# Swapping side chains on a minibinder against a CheX-like domain

The target was a chemotaxis phosphatase CheX-like domain-containing protein from Acidobacteriota.

Target sequence: MRLDFVKIFVDSTALMFRELIGPTVEVPSIAMKPSPVASREVMAIIGLAGEAQGRVIFDMDLFTAVQLAGHLLGEPSPGMTPLVRSSIAELASMAIGRAISQINDCGTKINMTPPTVITGANLVSYDQCFETLVAPIATAYGEVRVNITIQDLD

Starting binder, 66 residues: MKRTATFGLKIEPEFPGLPDKVVIPAKVELDDPSDEDALEEAVRLLSEALRQLEEAADEAEEEAKQ

Here is the predicted structure of the unmutated complex.
Amino acid sequence: MRLDFVKIFVDSTALMFRELIGPTVEVPSIAMKPSPVASREVMAIIGLAGEAQGRVIFDMDLFTAVQLAGHLLGEPSPGMTPLVRSSIAELASMAIGRAISQINDCGTKINMTPPTVITGANLVSYDQCFETLVAPIATAYGEVRVNITIQDLD
Amino acid sequence: MKRTATFGLKIEPEFPGLPDKVVIPAKVELDDPSDEDALEEAVRLLSEALRQLEEAADEAEEEAKQ
Repeated sequence: MRLDFVKIFVDSTALMFRELIGPTVEVPSIAMKPSPVASREVMAIIGLAGEAQGRVIFDMDLFTAVQLAGHLLGEPSPGMTPLVRSSIAELASMAIGRAISQINDCGTKINMTPPTVITGANLVSYDQCFETLVAPIATAYGEVRVNITIQDLD
Repeated sequence: MKRTATFGLKIEPEFPGLPDKVVIPAKVELDDPSDEDALEEAVRLLSEALRQLEEAADEAEEEAKQ
């Protein structure tokens, strides 16, 4: 587990939320959890490839996703529409894209996939060969959890 | 040297009796991470696996609504 990169991902995510929705953003703890990891109703998944590999999953309840999207769009959303899905993907891209740039600037070459947004009840992520670090990020619109697995290829 | 990236998503059904969806593990072998073309191909393959996972998750969600 590249704990140094985990911190970069969490800090970049917290900074992105502070810049977009205001200073009331806290990361109270980071916990290591074994697979399987239970998710909330909305997942945004980013794959990581390069000199390190893994994935980042943002999970949140439906209400939090709709509220975050409404803030970004400047108007309320009636629910989990395609526009809300794309707004959540945008948030994930902004949070992780900055972190990827920092990691590359430090000399580790990695890149990211476009985010994939999955919604549903009782979502659980399985078959992780690695432990997952989970960082809850408290925002004005609710909690967004960042679930991170990243390791060197060697 | 071959390296792989693997991840998956299994959706547990909300209703008893529905089958588990197959988790589609993405494997991407990368001999030289500093090779830009190899890295670009690895990202493309991971993106495709994630798209297939999304399709499987959407199908499972539709079945769970039954």

The binder's first strand lay against target R55, S125 and Y126. Its helix ran across target A49, T113, I45 and I118, with salt bridges to target K109 and R85. All structures and changes in binding described here are predictions, not measurements. Each design was made from the incumbent, the best so far, and compared with it.

## 1. P33->V/L39->R

Predicted affinity was lower, and no reliable pose emerged. Binder loop residue P33 had rested on target G50 and E51, and helix residue L39 on target A49, K109 and N111. Arginine may have been repelled by that lysine, or valine may have loosened the loop.

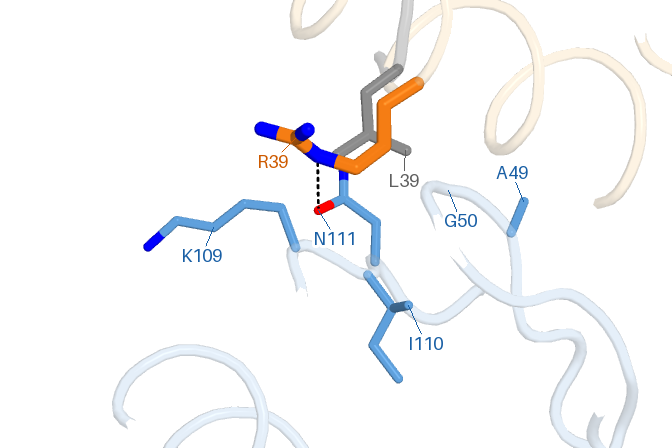
L39->R near target A49, K109 and N111, with the old side chain gray, the new one orange and target residues blue. These views use one predicted model apiece and draw its polar contacts as dashes; the description keeps to bonds found in a majority of the models.

## 2. E12->R/L50->Y

This design was predicted to bind more weakly, with its placement uncertain. On the binder's strand, E12 had hydrogen-bonded to target Y126, while L50 on the helix had packed against target I45 and T113. Charge reversal or a crowding ring could each be responsible.

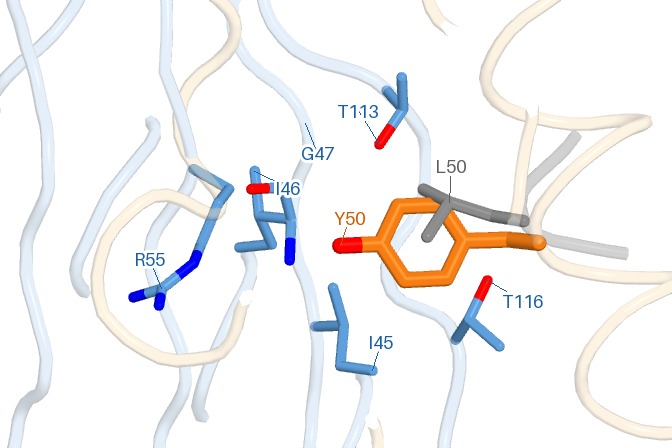
L50->Y, laid onto the earlier pose, near target I45 and T113.

## 3. K10->R/P13->V/E14->W

Predicted affinity was much higher, making this the incumbent. Binder R10 gained a backbone hydrogen bond with target Y126, V13 packed on target L123, and W14 bonded through its backbone to target A121. Removing a proline plausibly helped the binder's strand pair with the target's, though no swap was isolated.

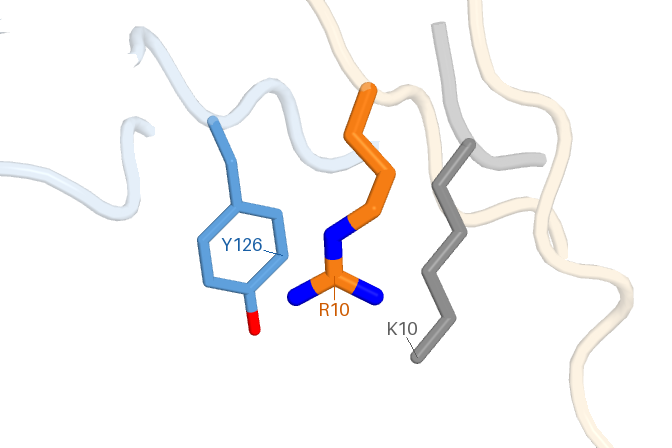
K10->R beside target Y126, with the old binder laid onto the new pose.

## 4. G8->A/W14->E/P33->V

The result was far lower predicted affinity and no dependable pose. Binder G8 and W14 had made backbone bonds to target Q128 and A121, which other side chains could in principle keep. P33->V had now featured in two setbacks, hinting that the binder's loop benefited from proline's rigidity.

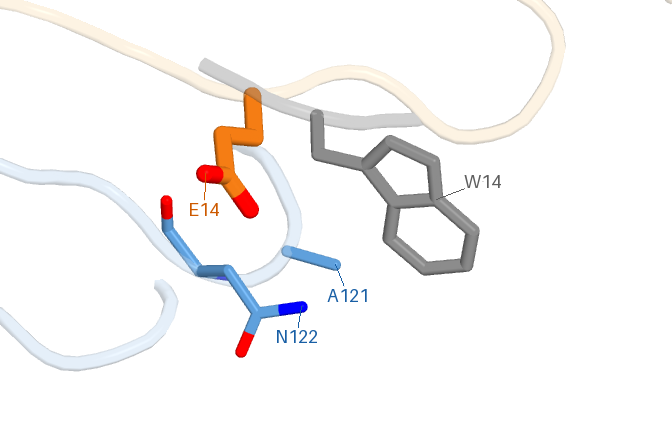
W14->E, laid onto the earlier pose, beside target A121 and N122.

## 5. T4->Y/L30->I/L53->V

These swaps were predicted to weaken binding greatly. Neither binder Y4 nor I30 held a steady target contact. On the helix, the shorter V53 only grazed target I118, where leucine had packed, and L46 lost target L48. Thinner hydrophobic packing was a plausible cause.

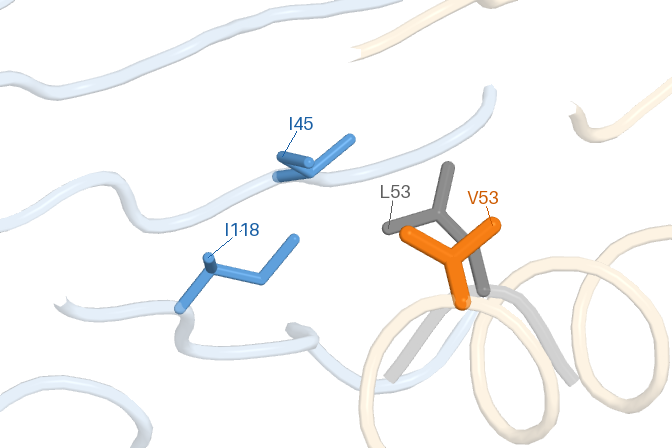
L53->V near target I45 and I118.

## 6. E12->Q/L46->K

Predicted affinity was much lower, and the complex could not be modelled with confidence. Binder L46 had lain on target G47, L48 and T113, where burying a lysine would probably be costly. Glutamine may also have altered binder position 12's hydrogen bond to target Y126.

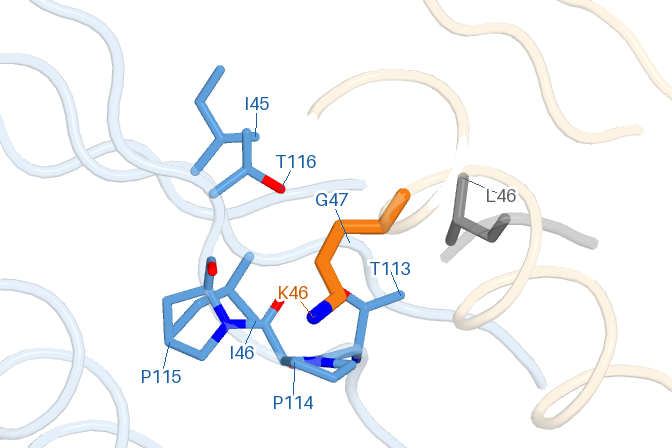
L46->K, laid onto the earlier pose, near target G47 and T113.

## 7. A5->L/R51->Y/D58->W

The binder was predicted to bind far more weakly, without a trustworthy pose. Tryptophan could not replace the salt bridge from binder D58 to target R85. Leucine may also have crowded target Q53 and L153, which binder A5 had touched. Binder R51 had only brushed target T116.

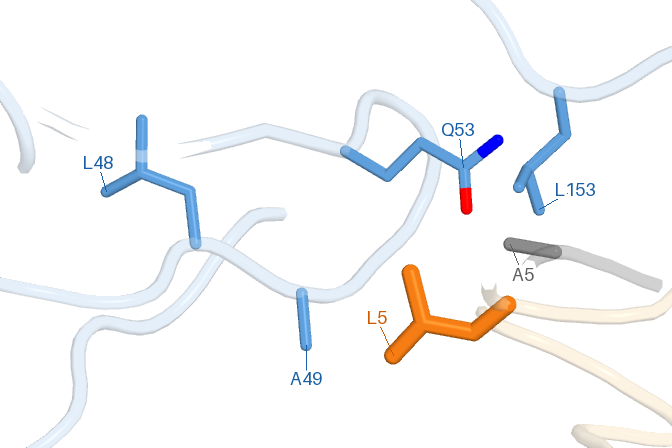
A5->L near target Q53 and L153.

## 8. L9->Y/E12->N

This pair gave lower predicted affinity. Binder L9 had packed on target I45 and I57, but tyrosine lay against target R55, which binder F7 left. Binder N12 lost the hydrogen bonds to target V124 and Y126, and W14 lost its bond to target A121, suggesting that the strand had loosened.

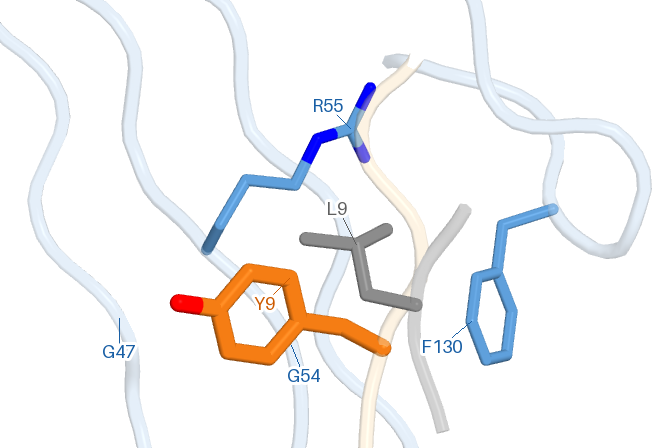
L9->Y near target G54 and R55, with the old binder laid onto the new pose.

## 9. W14->F/L39->M/L53->E

Much weaker binding was predicted, and the pose was unresolved. The likeliest problem was a charge at binder position 53, facing the hydrophobic target I118. The milder swaps, at binder 14 near target A121 and binder 39 near target N111, could not be cleared of blame.

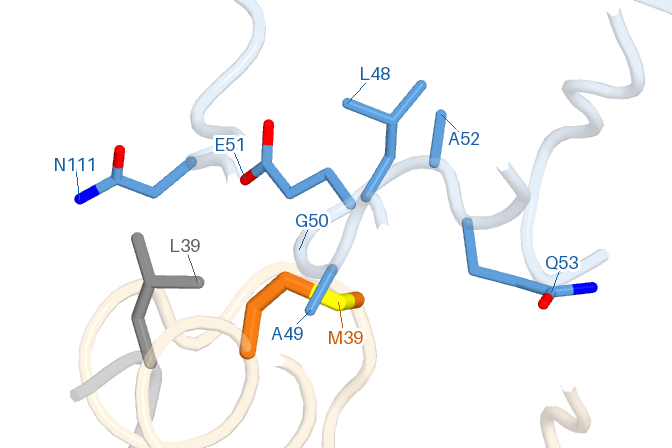
L39->M, laid onto the earlier pose, near target A49, G50 and N111.

## 10. W14->E/L30->F/V43->M

This design was predicted to bind more tightly and became the incumbent. On the binder's helix, the longer M43 kept target N111 and T113 and reached A49 and M112. Binder F30, on the second strand, also packed on target A49. Binder E14 kept the backbone bond and added a hydrogen bond to target N122, so tryptophan was evidently dispensable. Binder E61 replaced E54 in pairing with target R85.

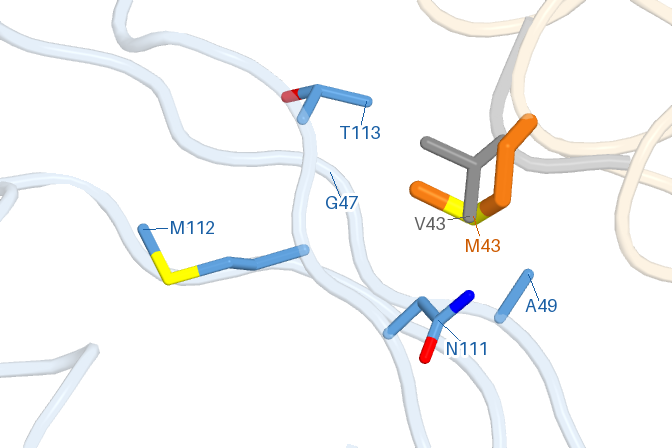
V43->M among target A49, N111, M112 and T113.

## 11. F7->T/L9->M/I11->Q

Predicted affinity was far lower, with no convincing pose. These binder strand positions had packed on target R55, I45 and M43, among others. Losing an aromatic ring and making position 11 polar probably stripped away much of the strand's nonpolar contact.

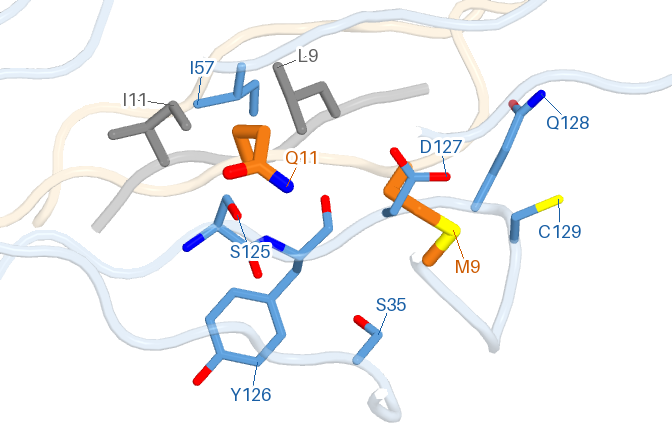
I11->Q and L9->M, laid onto the earlier pose, near target I57, S125 and Y126.

## 12. E14->D/P33->W/L46->A

The combination was predicted to bind much more weakly and had no reliable placement. Alanine probably left a gap where binder L46 had covered target G47 and T113. Aspartate may have fallen short of target N122, and the binder's loop again lost its proline.

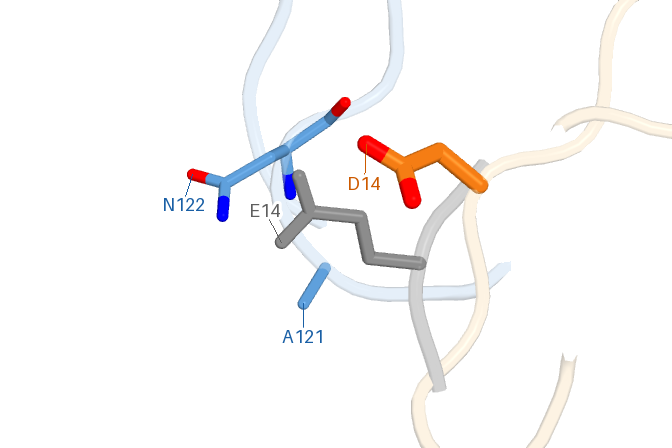
E14->D, laid onto the earlier pose, beside target A121 and N122.

## 13. G8->A/I24->L

Predicted affinity was higher, and both swaps were carried forward. Binder A8 kept its backbone pairing with target Q128, and L24, on the second strand, just reached target I118. The contacts did not explain the gain, though replacing glycine may have steadied the binder's strand. With G8->A and W14->E both accepted, suspicion for design 4 fell more heavily on P33->V.

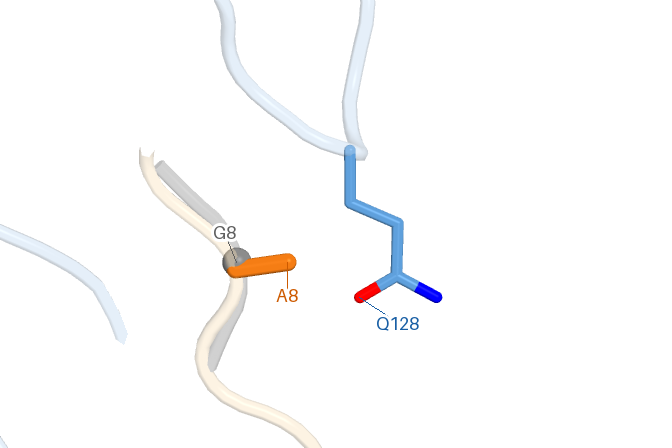
G8->A beside target Q128.

## 14. A8->T/L9->M/M43->R

Here predicted affinity was much lower, and the pose was in doubt. Arginine put a charge where binder M43 had nestled against target A49 and M112, probably a poor trade. The strand swaps, beside target Q128 and I45, may have contributed.

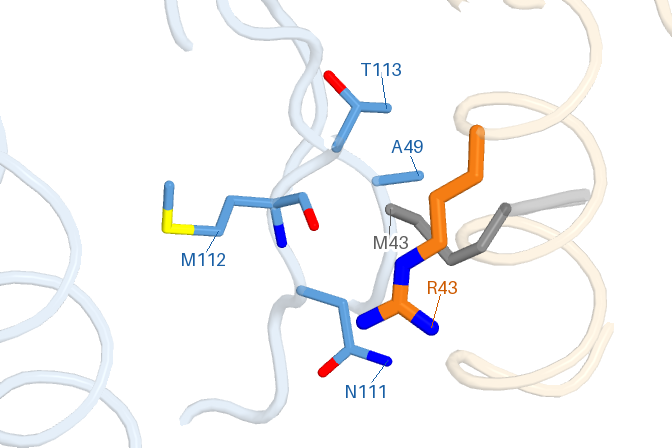
M43->R, laid onto the earlier pose, near target A49, N111, M112 and T113.

## 15. T6->R/A8->M/E61->Q

Predicted affinity was essentially unchanged, so the incumbent stayed. Binder R6 and M8 both formed backbone hydrogen bonds involving target Q128. Binder Q61 gave up its bonds to target R85 and T119, but E54 resumed its salt bridge with that arginine, perhaps compensating.

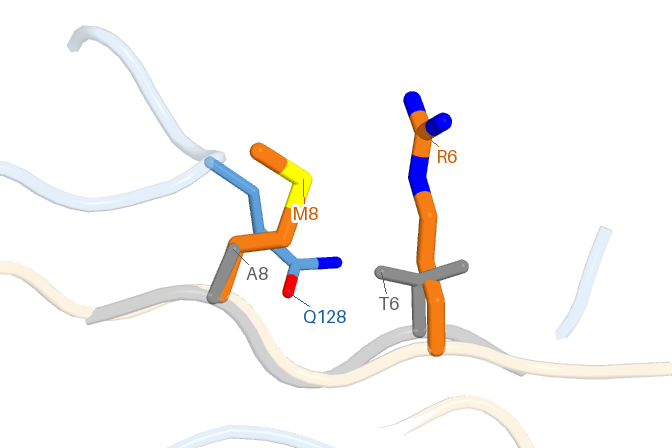
A8->M and T6->R beside target Q128.

## 16. L39->F/L53->Q/E61->S

This variant was predicted to bind far more weakly, with no settled pose. Binder position 53 again presented a polar group to target I118. Serine removed a salt bridge to target R85, and phenylalanine may have been too bulky beside target A49 and G50.

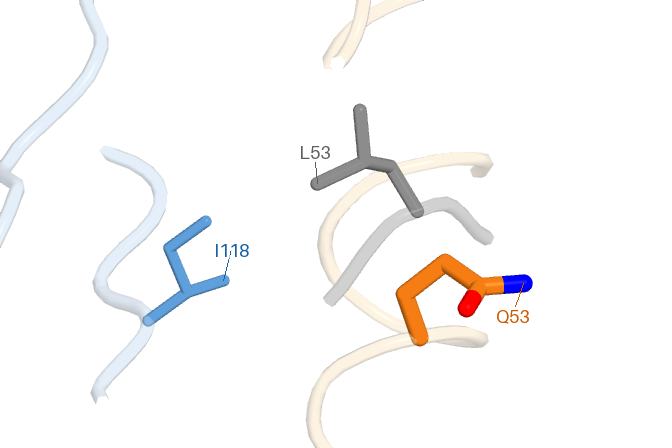
L53->Q, laid onto the earlier pose, beside target I118.

## 17. A5->L/V13->F/L46->W

Predicted affinity was much lower. Binder W46 reached target R55, which binder F7 lost. Binder F13 shifted from target G120 to I118, E14 lost its backbone bond to target A121, and L5 packed on target Q53 and L153. The larger side chains seem to have made new contacts at the expense of established ones.

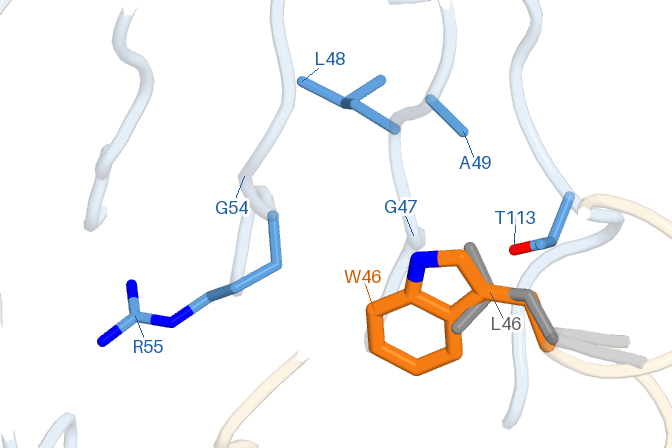
L46->W near target G47, R55 and T113.

## What this target wants from a binder

Design 13 was the best overall, with predicted affinity far above the start and a confidently modelled interface. It carried G8->A/K10->R/P13->V/I24->L/L30->F/V43->M, with position 14 back at glutamate.

Final sequence: MKRTATFALRIEVEFPGLPDKVVLPAKVEFDDPSDEDALEEAMRLLSEALRQLEEAADEAEEEAKQ

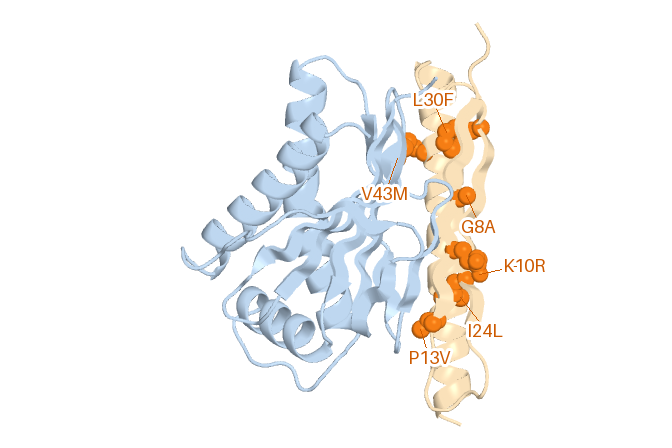
The final complex, with the target pale blue, the binder pale orange and side chains that differ from the start as orange spheres.

The predictions favored a binder strand whose backbone at positions 8, 10, 12 and 14 paired with target Q128, Y126, V124 and A121. Binder F7, L9, I11 and V13 supplied nonpolar packing, while E12 and E14 hydrogen-bonded to target Y126 and N122.

Elsewhere they favored binder F30, L39 and M43 around target A49, leucines at 46 and 50 over target T113, and L53 against target I118. Acidic side chains at the helix's end, D58 and E61, suited target R85.

Swaps always came in groups, so individual assignments remain inferences. The predictions nevertheless argued against charged or polar residues at the binder's hydrophobic contacts, against shrinking L46 or L53, against large rings at 9, 13, 46 or 50, and against replacing E12 or P33.